User: The target is an HTH arsR-type domain-containing protein from the DPANN group.

Target sequence: MSNNEPKSIFLDMFGEYPLTKVLDFLLENDIFDHSKTQIAELSGVSFNTLETFWDKLLKFNIIIPARKIGNSQMYILNKKSPLVRKLMEIDKKLMLESIAEPESVAAPIPV

Starting minibinder: MARRRLSRAERERKLREWRKLMAEIEEIIRELKELGVEDEDARDQARRFRDAGYDSEDKLEDAESAIRALRAAKGFRRYLEKLLEEARRRR

In silico complex, binder last:
Amino acid sequence: MSNNEPKSIFLDMFGEYPLTKVLDFLLENDIFDHSKTQIAELSGVSFNTLETFWDKLLKFNIIIPARKIGNSQMYILNKKSPLVRKLMEIDKKLMLESIAEPESVAAPIPV
Amino acid sequence: MARRRLSRAERERKLREWRKLMAEIEEIIRELKELGVEDEDARDQARRFRDAGYDSEDKLEDAESAIRALRAAKGFRRYLEKLLEEARRRR
Repeated sequence: MSNNEPKSIFLDMFGEYPLTKVLDFLLENDIFDHSKTQIAELSGVSFNTLETFWDKLLKFNIIIPARKIGNSQMYILNKKSPLVRKLMEIDKKLMLESIAEPESVAAPIPV
Repeated sequence: MARRRLSRAERERKLREWRKLMAEIEEIIRELKELGVEDEDARDQARRFRDAGYDSEDKLEDAESAIRALRAAKGFRRYLEKLLEEARRRR
């Protein structure tokens, strides 16, 4: 479990691995940009581990450079990429299925 | 994919969670101000959060919007928590 939060449905489906943790972070935080160091820290992946697949995130247009802050390059999820759009649709479907599932478990809370 | 509205019970649970997140975010921002933290990135993150409308209960009517608002709030809180940890370390 990352950061004392309930497990993401995305990670529940795909497993908790460095790549899936970074993808889950990017999908969850799609309105923000982050430095490479921040992506590692906030996704719960070591910087050295992120280095092993960082180039793939750029190569497959998962992230794109955004603004710079001082000497730090910020990156954001590339929502214009067809691959990313498919990932977002998968994530959306998982989210919506998770809401429906709780209603089938028990009777509604009496009021 | 039709937009799904939340049931009353679902909305109440998400609203409680969202209000708790907002209160925590406000407390962290207050502590950062007390420590004299001025951070361009933090201000931009706050701006993005507000521009997306995620500081409003209006997003909690629709299932997808509610989940996205809660996710964004959790991400912003975690970002601010790290910033606060760093600021405290300098003291």

Advisor: All structures and outcomes here are computed rather than measured, with each edit judged by how a model rates the predicted interface.

User: The first step changes the binder's isoleucine 67 to alanine. What happens?

Advisor: It ranks far worse than the starting design, which remains the incumbent. Ile67, on the binder's fourth helix, rests against the target's Met95 and Ile99. With alanine, the binder has no reliable predicted placement, suggesting that this greasy patch needs more than a methyl group to cover it.

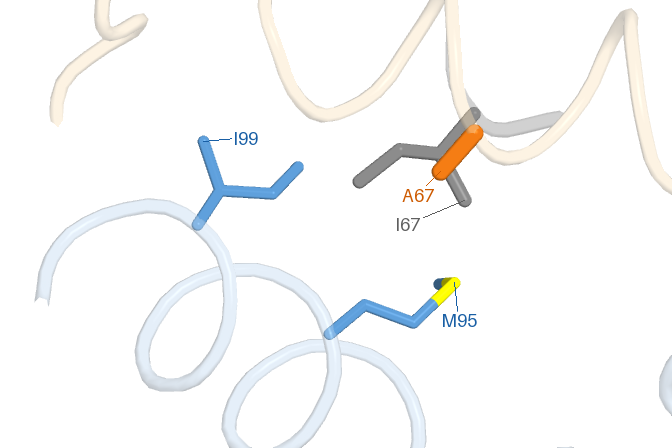
Isoleucine 67 to alanine beside target Met95 and Ile99, with the old side chain gray, the new one orange and target residues blue. Dashes in these pictures mark polar contacts in a single prediction; a bond that most other predictions lack is treated as absent in the text.

User: What about glutamate 40 to arginine together with tyrosine 54 to tryptophan?

Advisor: The pair is predicted to destabilize the complex greatly and is dropped. Glu40, on the second helix, grazes the target's Ile69, while Tyr54, in a loop, lies against its Ile31. The variant's docking is uncertain. Either the reversed charge or the larger ring could be responsible.

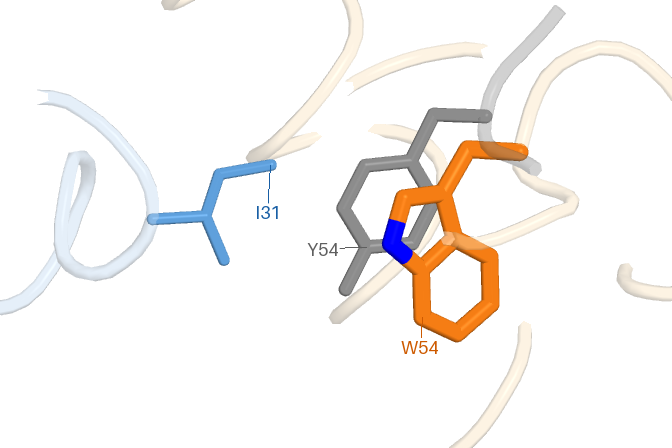
Tyrosine 54 to tryptophan, with target Ile31.

User: And arginine 71 to glutamate?

Advisor: This scores far below the incumbent. Arg71, on the fourth helix, forms a salt bridge with the target's Asp91 and leans on its Glu28 and Met95. Glutamate leaves the model unsure where the binder sits, plausibly because it brings negative charge to an already acidic site.

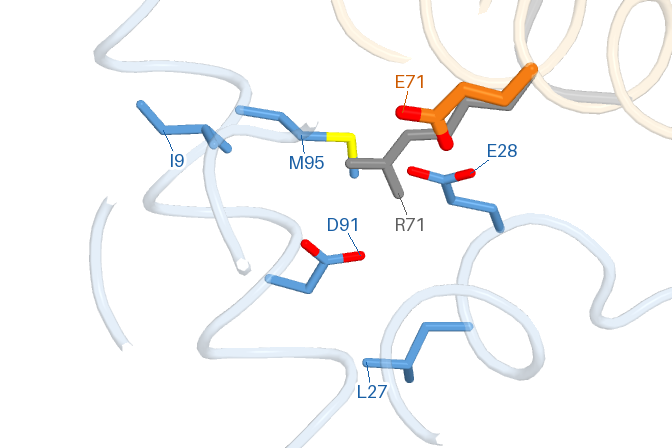
Arginine 71 to glutamate, with target Glu28, Asp91 and Met95.

User: How does alanine 52 to glycine fare?

Advisor: It ranks worse, so alanine stays. Ala52, on the second helix, touches the target's Ile31, whereas glycine makes no lasting contact. Losing the methyl group probably costs a little hydrophobic packing, and glycine may also loosen the helix.

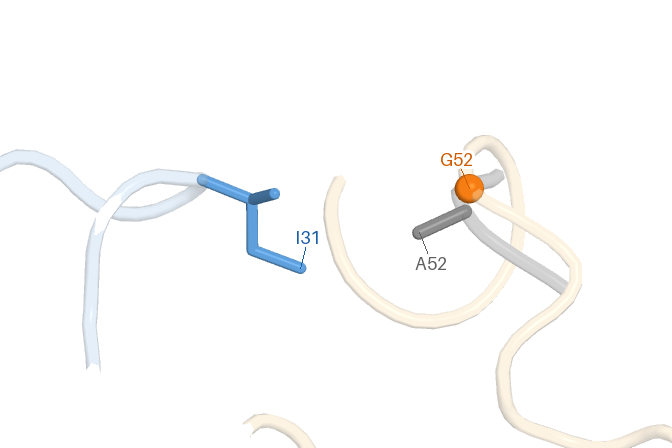
Alanine 52 to glycine, with target Ile31.

User: Suppose we combine glutamine 45 to aspartate with arginine 71 to glutamate.

Advisor: The combination is predicted to diminish binding sharply and is discarded. Gln45, on the second helix, sits against the target's Phe32 and hydrogen-bonds to the backbone of its Asp33. No dependable arrangement emerges for the variant. Since Glu71 has that effect alone, the step reveals little about Asp45.

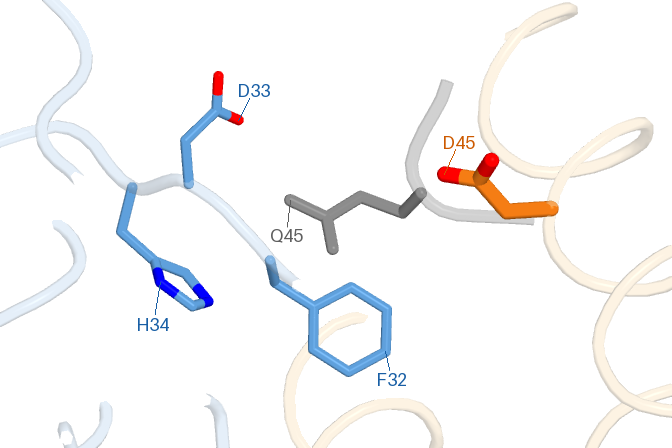
Glutamine 45 to aspartate, laid onto the earlier design's pose, with target Phe32, Asp33 and His34.

User: What does glutamate 64 to aspartate do?

Advisor: It ranks far worse, and the incumbent holds. Both side chains, on the fourth helix, touch the target's Lys92 and form a salt bridge with it, so the contacts don't explain the drop. Aspartate's shorter reach or weaker preference for helices might contribute.

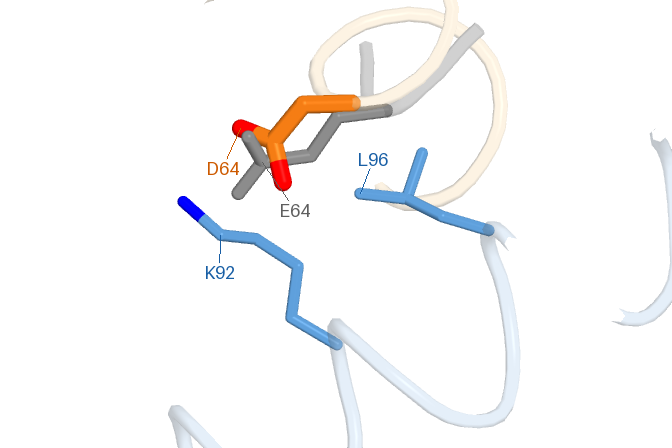
Glutamate 64 to aspartate, with target Lys92 and Leu96.

User: And arginine 71 to alanine?

Advisor: Alanine scores below the incumbent, though less drastically than glutamate. It still touches the target's Glu28 but loses Met95 and the bridge to Asp91. Elsewhere, binder Arg68 pairs with target Asp30, and binder Glu86 no longer sits near target Glu41, but these shifts apparently don't compensate. The variants suggest that position 71 prefers a long, positive side chain, with opposite charge costlier than truncation.

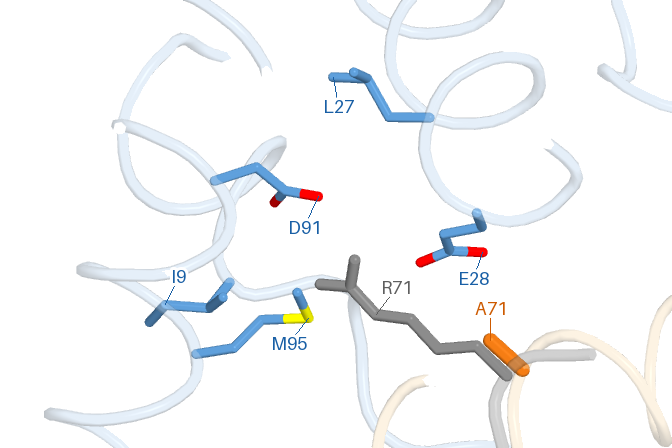
Arginine 71 to alanine, with target Glu28, Asp91 and Met95.

User: Next comes tyrosine 79 to phenylalanine.

Advisor: This is predicted to stabilize the complex, and it becomes the incumbent. Tyr79, on the fourth helix, only skims the target's Gln38 and Leu42. Without the hydroxyl, the ring skims just Gln38, and binder Gln45 loses its hydrogen bond to the backbone of target Asp33. These contacts offer no clear reason for the gain.

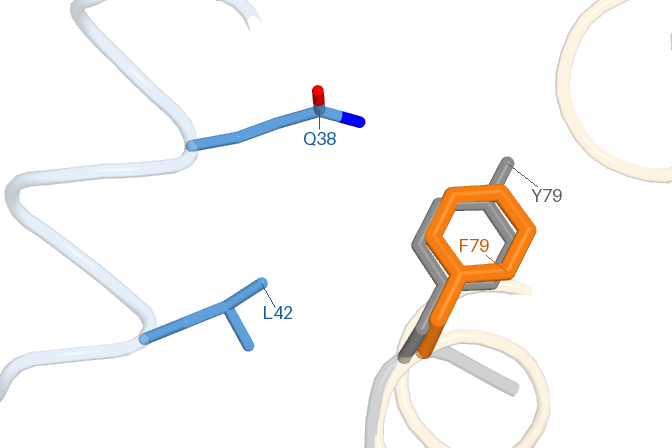
Tyrosine 79 to phenylalanine, with target Gln38 and Leu42.

User: With Phe79 in place, what about alanine 9 to glutamate?

Advisor: It ranks about level with the incumbent and isn't kept. Neither residue at this position on the first helix makes consistent contact with the target, so the added charge probably has little to act on.

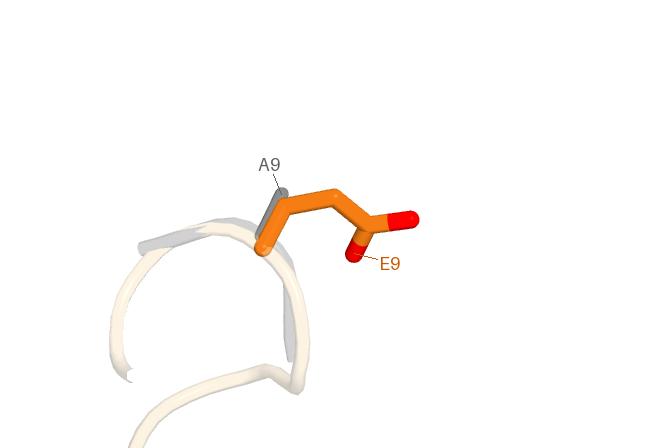
Alanine 9 to glutamate, with no target residue close enough to draw.

User: How about alanine 63 to glycine plus glutamate 86 to lysine?

Advisor: Together they are predicted to boost binding, and both are carried forward. On the fourth helix, Glu86 lies near the target's similarly charged Glu41, and lysine turns that encounter into a salt bridge. Ala63 brushes the target's Leu96 and Ile99, glycine only Ile99, and binder Arg4 gains contact with Ile99. Relieved repulsion is a plausible explanation, but neither edit is tested alone.

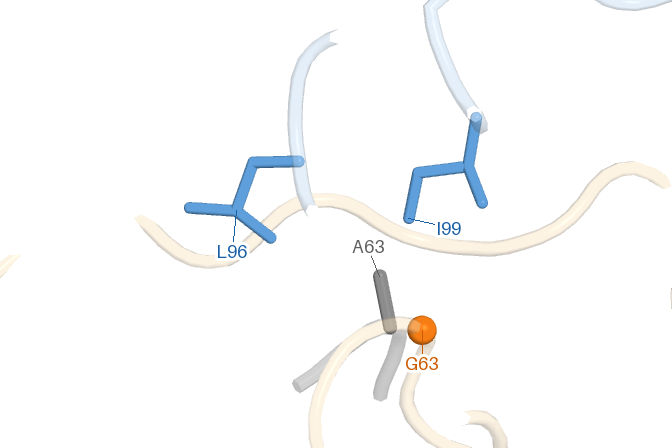
Alanine 63 to glycine, with target Leu96 and Ile99.

User: What follows from arginine 68 to leucine?

Advisor: The design ranks worse, so arginine stays. Arg68, on the fourth helix, lies along the target's Met95, while leucine has no persistent partner. Binder Arg4 also leaves target Ile99, and new contacts from binder Lys14, Phe76 and Lys82 don't appear to make up the loss. Reach may matter more here than greasiness.

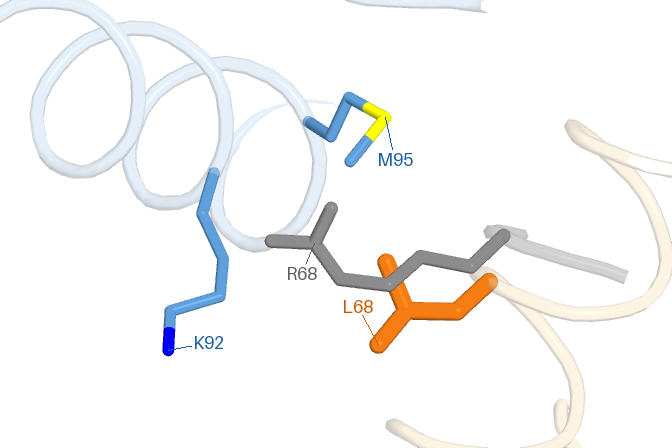
Arginine 68 to leucine, with target Lys92 and Met95.

User: And arginine 8 to methionine with arginine 78 to glutamine?

Advisor: The pair scores about the same as the incumbent and is set aside. Position 8, on the first helix, stays clear of the target either way. On the fourth helix, Gln78 retains arginine's contact with target Leu42 and adds a hydrogen bond to its backbone, while binder Arg4 loses target Ile99. An extra hydrogen bond need not improve the prediction.

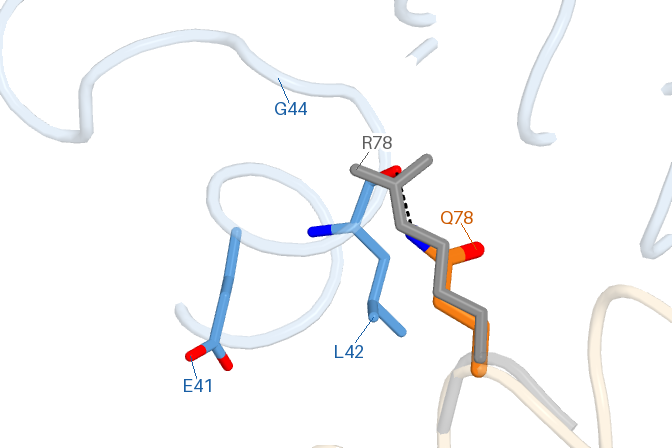
Arginine 78 to glutamine, with target Glu41, Leu42 and Gly44.

User: What happens with aspartate 41 to glutamine?

Advisor: It scores above the incumbent and replaces it. Asp41, on the second helix, bridges to the target's Arg67 but also sits near its negative Asp33. Glutamine gives up the bridge, keeps the hydrogen bond to target Gln38 and the contact with Ile69, and adds a hydrogen bond to Asp33's backbone. A neutral amide seems to suit this mixed-charge site better. Elsewhere, binder Phe76 meets target Phe32, while Arg4 and Ala52 lose their contacts with target Ile99 and Ile31, respectively.

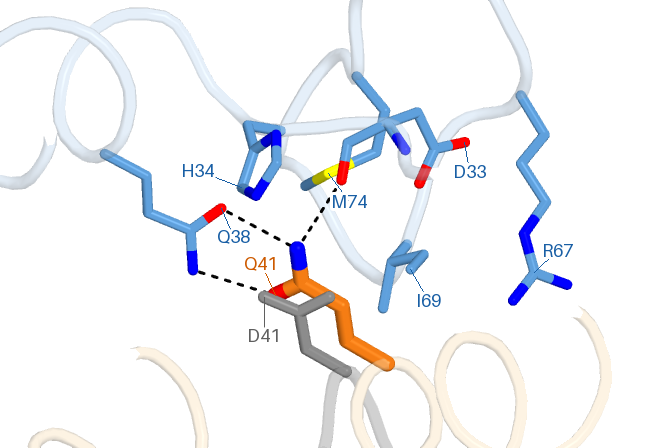
Aspartate 41 to glutamine, with target Asp33, Gln38, Arg67 and Ile69.

User: Does arginine 3 to methionine change anything?

Advisor: Predicted binding is essentially unchanged, and the edit isn't adopted. Position 3 lies in the binder's opening loop, where neither side chain settles against the target.

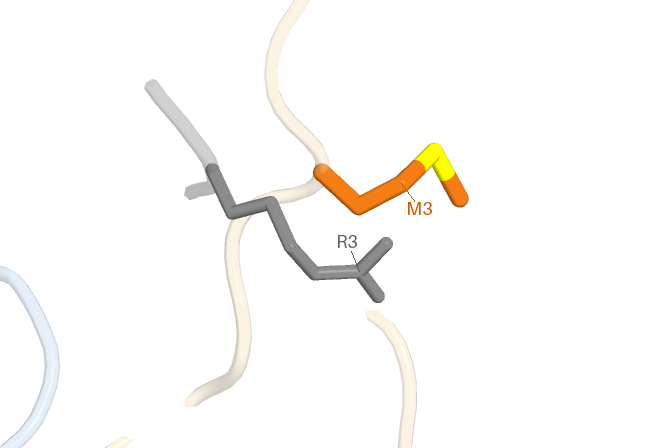
Arginine 3 to methionine, with no target residue within drawing range.

User: And arginine 3 to glutamate?

Advisor: It ranks about the same too, leaving the incumbent in place. Glutamate finds no regular partner, and neighboring Arg4 loses its hydrogen bond to the backbone of target Leu96 at no evident cost.

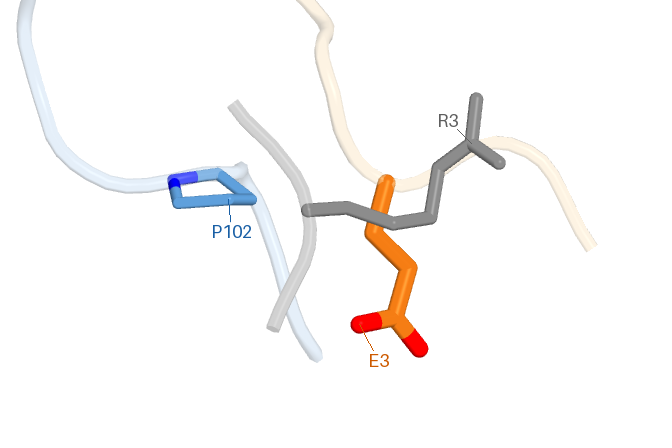
Arginine 3 to glutamate, with target Pro102.

User: What about arginine 3 to phenylalanine?

Advisor: Again it scores level with the incumbent, and arginine remains. The ring doesn't engage the target either. Positive, negative and hydrophobic residues all fare alike, suggesting that this position contributes little.

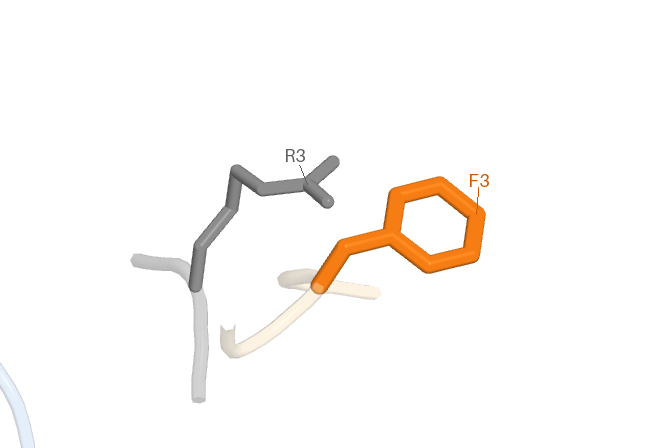
Arginine 3 to phenylalanine, with no target residue near enough to show.

User: How do glutamate 10 to serine and arginine 48 to glycine fare together?

Advisor: They are predicted to destabilize the complex, and neither is kept. Arg48, on the second helix, hydrogen-bonds to the backbone of target Ile31, lies against Phe32 and bridges to Asp33, whereas glycine merely grazes Ile31. Binder Glu40 and Phe49 also lose contact with target Ile69 and Phe32, respectively. On the first helix, serine gives up Glu10's faint contact with target Ile99 and Ala100. Losing Arg48 is the likelier cause, though the step doesn't isolate it.

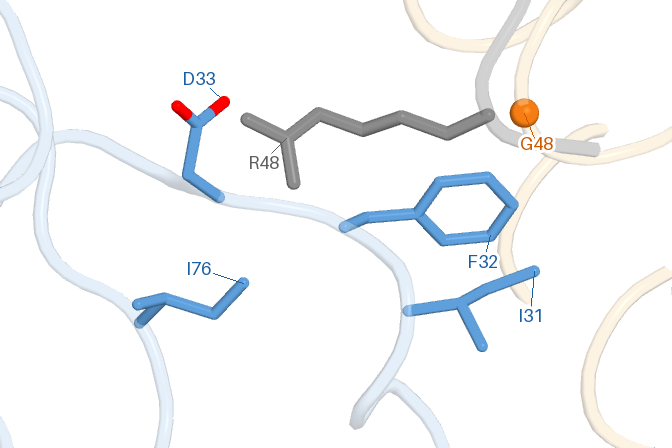
Arginine 48 to glycine, with target Ile31, Phe32 and Asp33.

User: And lysine 14 to leucine?

Advisor: It ranks about even with the incumbent and isn't retained. Neither side chain, on the first helix, holds a target contact. Elsewhere, binder Ile67 gains target Leu96 and Arg71 gains Asp24 and Met95, while Arg4 loses Leu96's backbone and Phe49 loses Phe32, with no apparent net benefit.

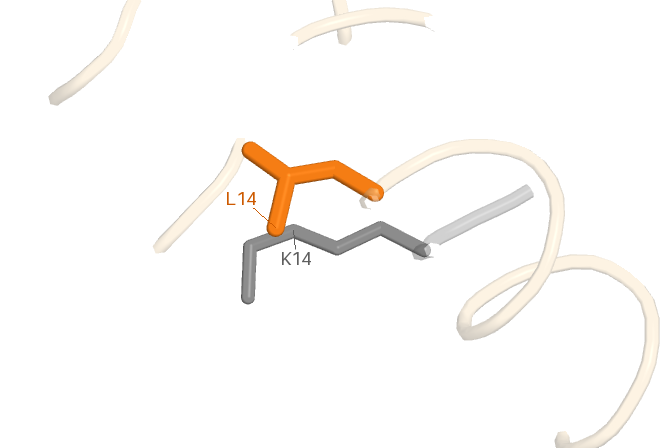
Lysine 14 to leucine, with no target residue close enough to draw.

User: Which design is best overall?

Advisor: The one carrying tyrosine 79 to phenylalanine, alanine 63 to glycine, glutamate 86 to lysine and aspartate 41 to glutamine. It ranks far better than the start, and its interface is confidently predicted.

Final sequence: MARRRLSRAERERKLREWRKLMAEIEEIIRELKELGVEDEQARDQARRFRDAGYDSEDKLEDGESAIRALRAAKGFRRFLEKLLEKARRRR

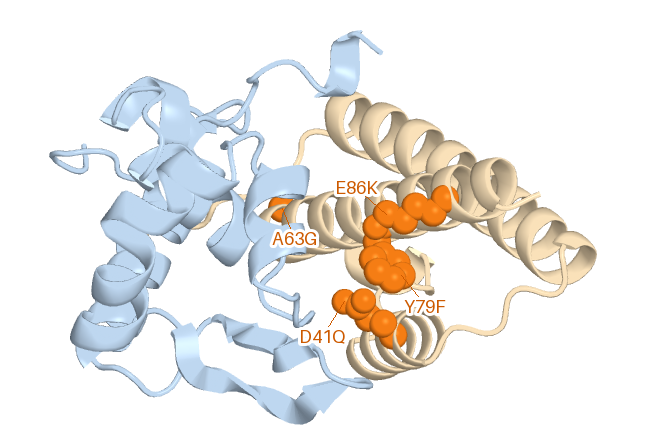
The whole final complex, with the target pale blue, the binder pale orange and side chains that differ from the start as orange spheres.

User: So what does this target want from a binder?

Advisor: On the binder's fourth helix, the predictions favor a substantial hydrophobic side chain at 67 against target Met95 and Ile99, a long positive one at 71 for Asp91, glutamate at 64 for Lys92, and arginine at 68 to reach Met95. Phe79 is preferred for unclear reasons. Gly63 and Lys86 are supported only as a pair, and Lys86's salt bridge is not among the final design's contacts.

On the second helix, they favor a neutral amide at 41 that hydrogen-bonds to target Gln38 and the backbone of Asp33, and probably arginine at 48 to span target Ile31, Phe32 and Asp33. Binder Gln45, Phe49 and Phe76 also cover Phe32, Tyr54 covers Ile31, and Glu40 and Asp44 pair with target Arg67, though none is tested alone.

The predictions argue against negative charge at 71, shortening 64, 67 or 71, leucine at 68 and glycine at 52. Edits away from the interface, as at 3, 9 and 14, make little predicted difference.